# Changing a minibinder against Enterococcus faecalis lysozyme

Target, lysozyme from Enterococcus faecalis: MEFYLLAMVTLQMKNIRLNQEWSLQRARLLQILRDDLNEHAALISKLLTIKATQNQFDALVSFSHSKGLGFLPSSDIMHFTNNKEFNSAAREMKLYVYDIGSIKLPKLVERRNAETALYLEGASGNEGNNKSRTYWF

Starting binder: MASSGRVSDDELRRIIRIWRAESRVFAREIRRRPGLGPEEIVAEAERFLATDFGLSLEEFAAVMREDA

Co-folded model of the target and the binder:
Amino acid sequence: MEFYLLAMVTLQMKNIRLNQEWSLQRARLLQILRDDLNEHAALISKLLTIKATQNQFDALVSFSHSKGLGFLPSSDIMHFTNNKEFNSAAREMKLYVYDIGSIKLPKLVERRNAETALYLEGASGNEGNNKSRTYWF
Amino acid sequence: MASSGRVSDDELRRIIRIWRAESRVFAREIRRRPGLGPEEIVAEAERFLATDFGLSLEEFAAVMREDA
């Protein structure tokens, strides 16, 4: 069962309804989510010293949201990004797939794969990335 | 230059697509656990959403709902 369908069934089990105010509730919830993400976006804008692609920016925002505001400053991920070593940055991002108990989580592996695929989409870095070859998945 | 200070609708869409990919794997994994009843599944889903997205079940359903 798709996770969205599970969420809808769960709401029905809890007798929670999305009524005709749903459009307003959704808009408010999207704004709250946007406010959380804006904090990460503002941080990343200050950390970048290159012109990142929109895809790279969005991937970093998602990653920062996962790891918290304190992670990307001084990180190897930002170092590699700012040196246009994009494959190295993506490899570094893929390392963070563990919970607090050092247990590898398949859901985090998927999230990092989606984040790094977005980060690398259309990106052309310095020669450390061998931009004359296409070797994406 | 990429967006600064404000996430656009397109940016939000891309990020939500990432979150859907993560949630799909979570749903697949939790369904493979033997002995989980509906109440335990709900509890695990609530923990996952709060931890990974900062959302309640209601918030997640509203955000991820496709417009008809």

All structures here were modeled rather than measured, so every effect on binding is a prediction.

## F53Y and E66Q

The mutant carrying F53Y and E66Q was expected to be a far weaker binder than the starting design, the initial baseline. The binder's loop residue Phe53 had grazed target His65 and Arg111, while Glu66 in helix 3 had no lasting partner. The mutant could not be placed reliably, and those sparse contacts did not explain why.

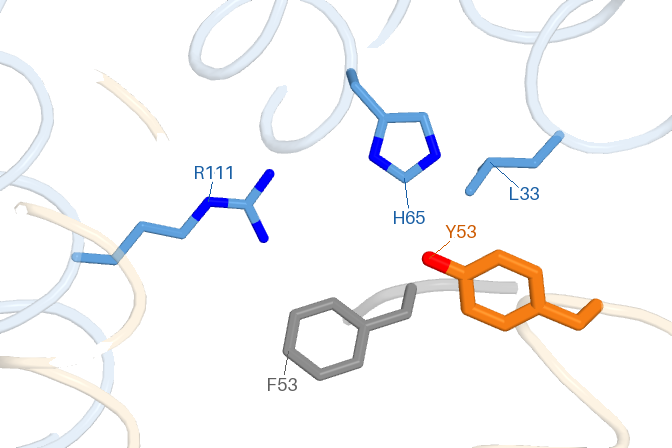
F53Y overlaid on the earlier pose near target Leu33, His65 and Arg111, with the old side chain gray, the new one orange and target residues blue. Dashes in these pictures mark polar contacts in a single prediction; the text goes by what most predictions agree on, which may be fewer bonds.

## L12V and R24Q

Changing helix 1 with L12V and R24Q also gave a much weaker predicted binder, with no dependable pose. Leu12 had rested against target Leu33, and Arg24 had formed a salt bridge with target Glu110. Valine's shorter reach or glutamine's lack of charge could have been responsible.

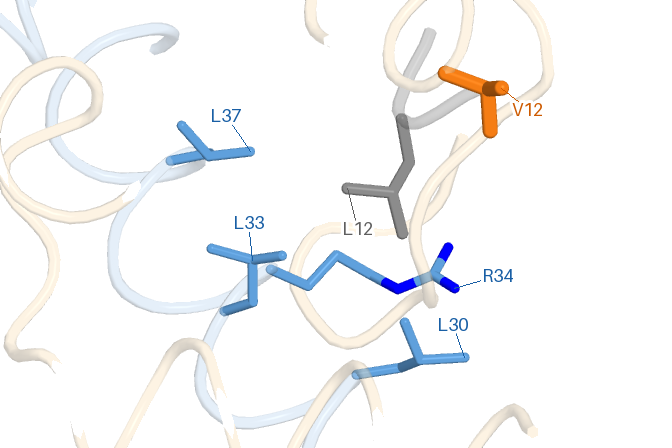
L12V overlaid on the earlier pose near target Leu30, Leu33, Arg34 and Leu37.

## F48H and L57P

With F48H and L57P, a far weaker binder was expected, and its placement was uncertain. Phe48 in helix 2 had lain against target Phe3 and Lys107, and Leu57 in helix 3 against target Thr10. Histidine is more polar than phenylalanine and proline can disrupt helices, so either change was suspect.

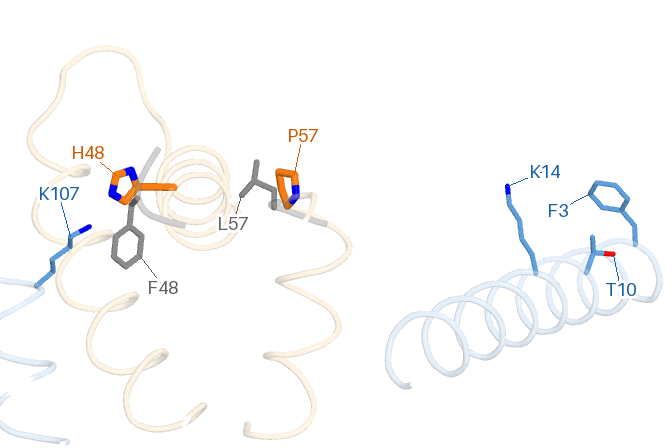
F48H and L57P with target Phe3, Thr10, Lys14 and Lys107.

## E11R and L12A

E11R with L12A, both in helix 1, was expected to make a weaker binder. Glu11 had hydrogen-bonded to target Gln54 despite the like charge of target Asp58 nearby. Arginine might have suited that acid, but alanine removed most of the side chain that met target Leu33. No reliable pose emerged.

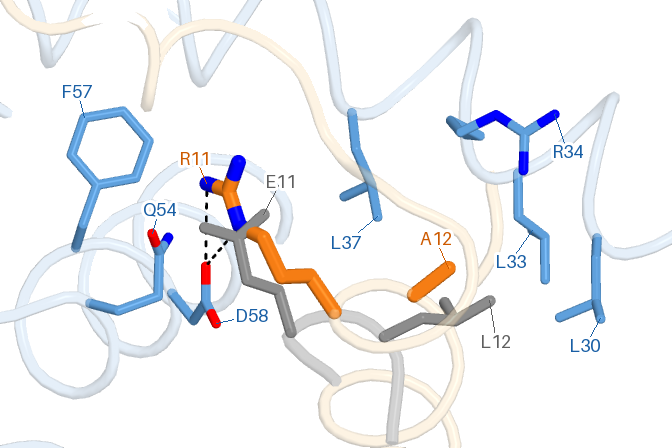
E11R and L12A with target Leu33, Leu37, Gln54 and Asp58.

## S23V and R65M

The S23V and R65M mutant was expected to be a stronger binder and became the baseline. In helix 1, Val23 kept serine's contact with target Phe3. In helix 3, Met65 kept arginine's contact with target Tyr4 and added Ala7. Binder Phe53 also gained a backbone hydrogen bond with target His65. Both new side chains probably suited their nonpolar neighbors, although their effects could not be separated.

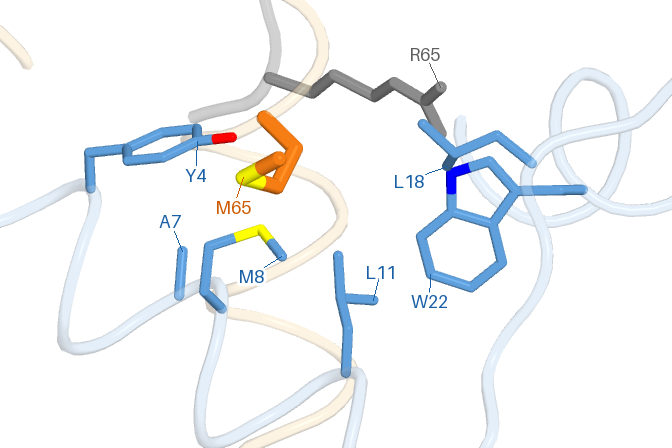
R65M with target Tyr4, Ala7, Met8 and Leu11.

## A27R and F53K

A far stronger binder was expected from A27R with F53K, and both were carried forward. In helix 1, Arg27 lost alanine's contact with target Glu2. Lys53 traded target His65 for a backbone hydrogen bond with Ser66 and contact with Leu108 and the like-charged Lys67.

The binder also shifted, bringing its Ile16, Ile18 and Trp19 against target Leu33, Leu118 and Arg111, respectively, while its Asp52 lost a salt bridge to target Lys107. The new seating of helix 1 may have mattered more than either new side chain's own contacts.

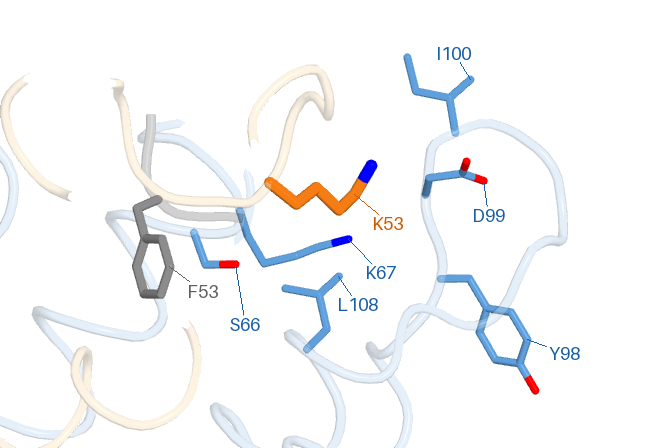
F53K near target Ser66, Lys67 and Leu108, with the old binder overlaid on the new pose.

## W19L

W19L alone yielded a stronger predicted binder and became the baseline. Trp19 in helix 1 had touched target Leu33, Leu37, His65 and Arg111 and hydrogen-bonded to Ser62. Leucine retained only Leu33 and Arg111.

Elsewhere, binder Arg28 and Asp52 formed salt bridges with target Glu110 and Lys107, respectively, and binder Leu55 reached target His65, although Lys53 lost its hydrogen bond. Removing the bulky ring plausibly let the surrounding surfaces fit better.

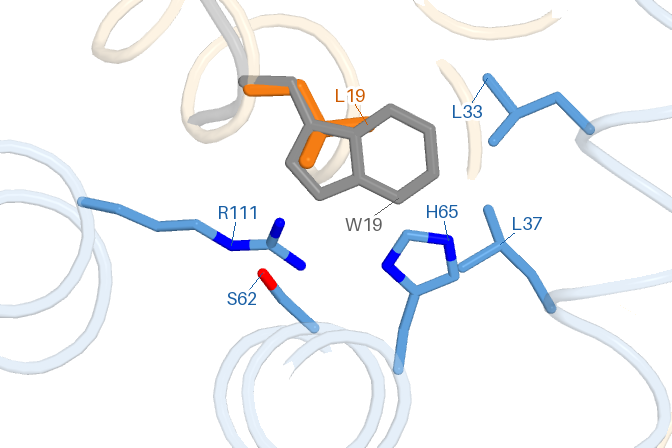
W19L with target Leu33, Leu37, Ser62, His65 and Arg111.

## R17E and A61V

R17E and A61V left predicted binding about the same and were not kept. Position 17 in helix 1 had no lasting partner with either charge. In helix 3, Ala61 had only brushed target Leu29, whereas valine met Ala7, Thr10, Leu11 and Leu29. The extra nonpolar contact brought no evident net benefit.

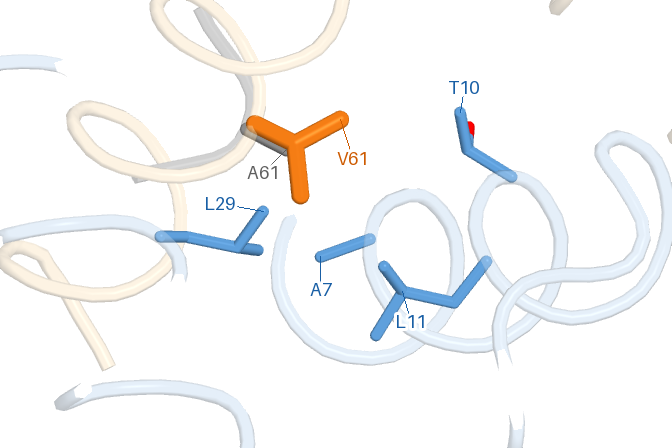
A61V with target Ala7, Thr10, Leu11 and Leu29.

## R6K and E58V

The R6K and E58V mutant was expected to bind comparably, so the baseline stood. Lysine, like arginine, only skimmed target Asn38 from the binder's opening loop. Val58 in helix 3 met target Leu29 and Ile32 as glutamate had, suggesting that this contact needed no charge.

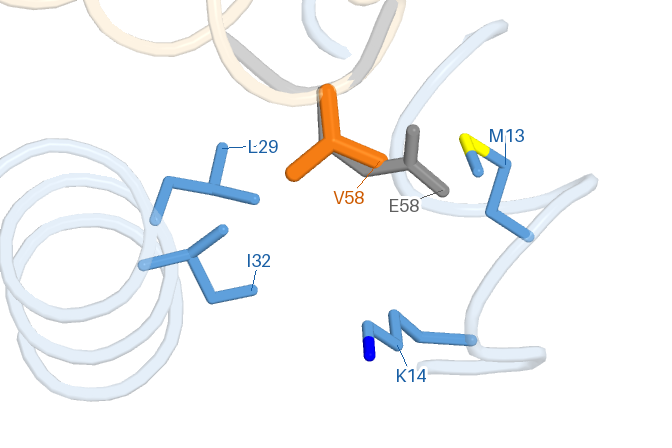
E58V with target Met13, Lys14, Leu29 and Ile32.

## F26Y and E58R

No real difference in binding was expected from F26Y with E58R, and neither was adopted. Neither ring at position 26 in helix 1 engaged the target consistently. Arg58 kept target Leu29, lost Ile32 and formed a salt bridge with Glu2, perhaps an even trade.

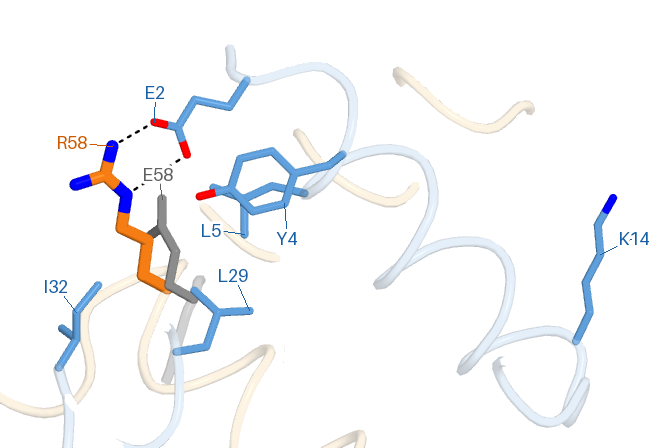
E58R with target Glu2, Leu29 and Ile32.

## E11N and F48Y

Pairing E11N with F48Y gave a similar predicted binder, leaving the baseline in place. Asn11 removed the like-charge pairing and hydrogen-bonded to both target Gln54 and Asp58. Tyr48 preserved phenylalanine's contact and backbone hydrogen bond with target Lys107, so the added hydroxyl appeared to be tolerated.

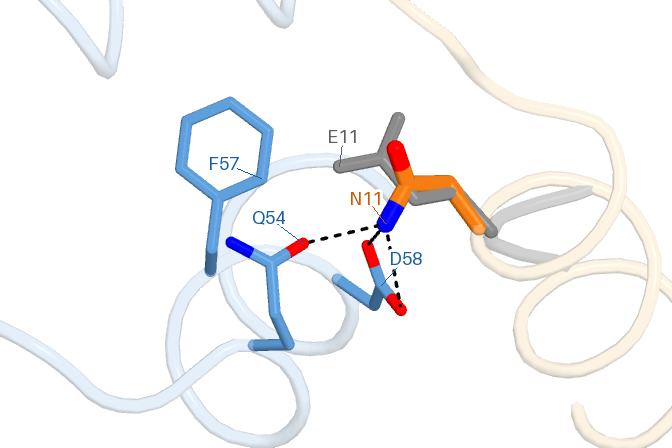
E11N with target Gln54, Phe57 and Asp58.

## S4G and R28H

Predicted binding held steady with S4G and R28H, which were set aside. In the opening loop, Ser4 had grazed target Ala42, while glycine made a backbone hydrogen bond with Ser45. His28 in helix 1 lost arginine's salt bridge to target Glu110. Either these effects offset each other or neither mattered much.

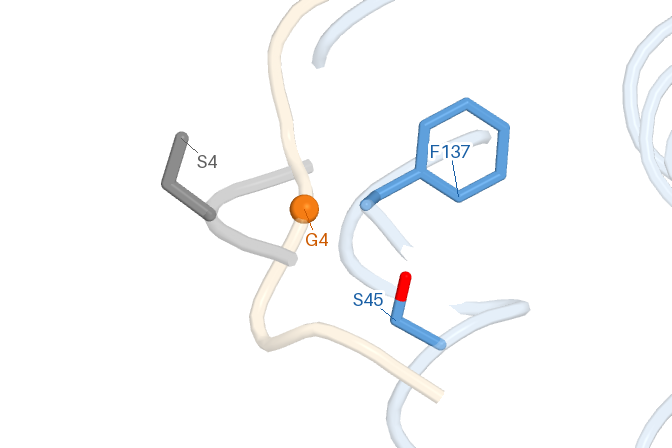
S4G with target Ser45 and Phe137.

## F48H and E59Q

The F48H and E59Q mutant was expected to be a far weaker binder. His48 lost phenylalanine's hold on target Lys107. Glu59 in helix 3 had touched target Leu33 and Asp36 and hydrogen-bonded to His65, but glutamine merely brushed Ile32 and Asp36. The pose shifted, and binder Leu12 and Leu19 both left target Leu33.

F48H had now appeared in two much poorer mutants, which cast suspicion on it, though it was never tested alone.

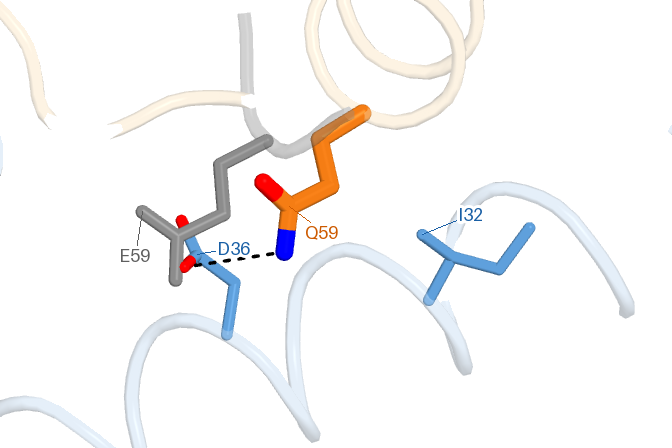
E59Q near target Ile32 and Asp36, with the old binder overlaid on the new pose.

## T51N

With T51N, the binder was expected to be neither stronger nor weaker, and threonine stayed. Both small polar residues, at the end of helix 2, touched target Leu105 and hydrogen-bonded to Lys107, which probably made them interchangeable.

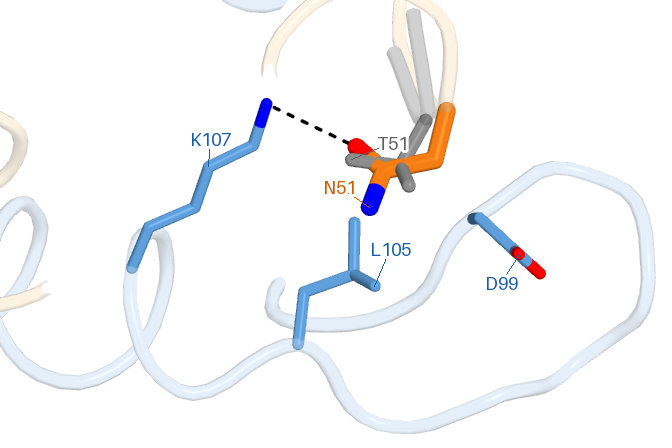
T51N with target Asp99, Leu105 and Lys107.

## E11R

On its own, E11R left predicted binding essentially unchanged and was not kept. Arginine gave up the hydrogen bond to target Gln54 but met Phe57 and formed a salt bridge with Asp58. This pointed to L12A as the likelier problem in the earlier pairing, although the baseline had since changed.

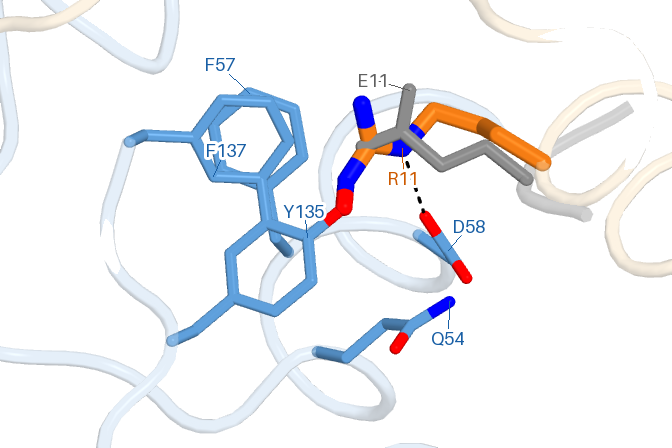
E11R with target Gln54, Phe57 and Asp58.

## E11I

E11I was likewise expected to match the baseline, which was retained. Isoleucine lay against target Gln54 and Asp58 without glutamate's hydrogen bond or charge. Position 11 thus seemed to accept acidic, basic, polar and nonpolar side chains alike.

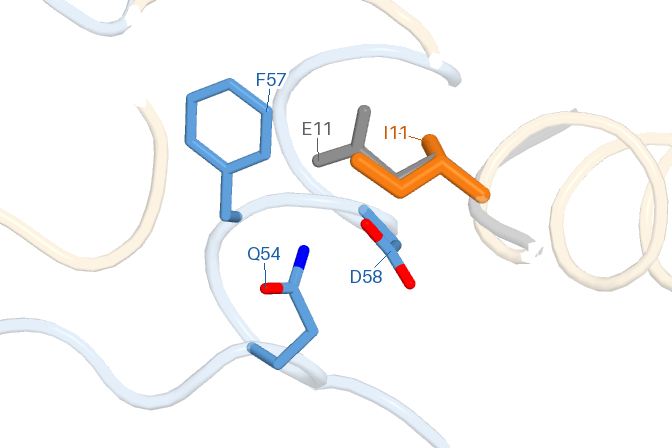
E11I with target Gln54, Phe57 and Asp58.

## S8W

S8W produced a far weaker predicted binder with no trustworthy pose. Ser8, in the loop just before helix 1, had only skimmed target Arg34. Tryptophan may have crowded the interface or removed a serine that capped the helix, but the contacts did not settle this.

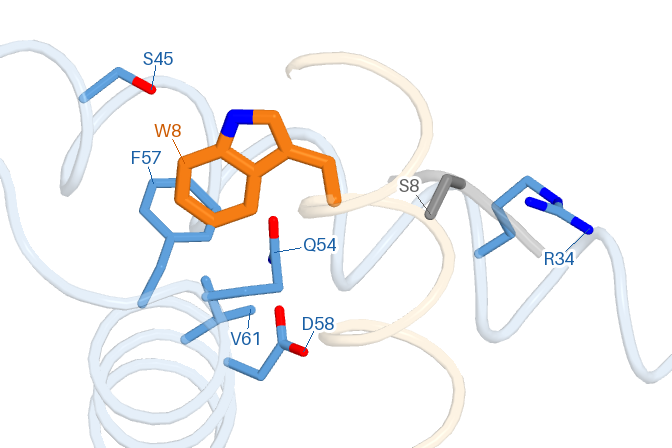
S8W overlaid on the earlier pose near target Arg34, Gln54, Phe57 and Asp58.

## The final design

The best design carried S23V, R65M, A27R, F53K and W19L. It was expected to be a far stronger binder than the start, and its interface was modeled with confidence.

Final binder: MASSGRVSDDELRRIIRILRAEVRVFRREIRRRPGLGPEEIVAEAERFLATDKGLSLEEFAAVMMEDA

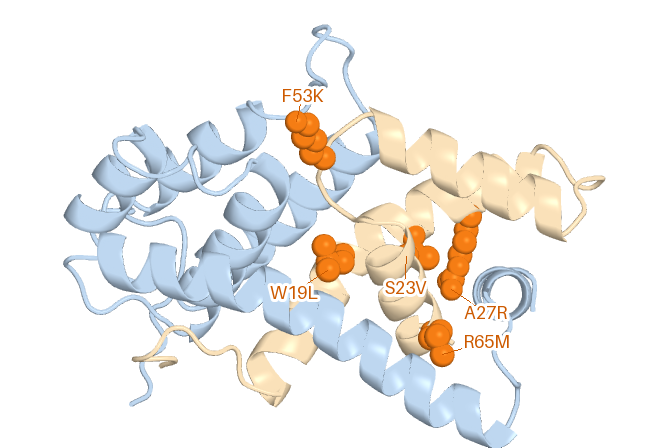
The final complex, with the target pale blue, the binder pale orange and side chains that differ from the start as orange spheres.

## What this target wants from a binder

The predictions favored a nonpolar face on helix 1, with binder Leu12, Ile16 and Leu19 against target Leu33, Ile15 against Leu37 and Val61, and Ile18 against Ala114 and Leu118. Leucine was preferred to tryptophan at position 19. Around this face, binder Asp9, Arg14 and Glu22 paired with target Arg34, Asp58 and Arg111, respectively, although those pairs were never tested.

Target Lys107 was held by phenylalanine or tyrosine at binder position 48, a small polar residue at 51 and aspartate at 52. In helix 3, binder Glu59 hydrogen-bonded to target His65, Ala62 met Leu29 and Leu30, and Met65 ended up against Trp22 and Arg26. Val23, Arg27 and Lys53 came with improvements but made no lasting target contact in the final model.

The predictions argued against tryptophan at binder position 8 and, less certainly because the changes came in pairs, against shortening Leu12 or introducing His48, Tyr53, Pro57 or Gln59. Positions 11 and 58 were permissive, and added contacts there brought no predicted gain.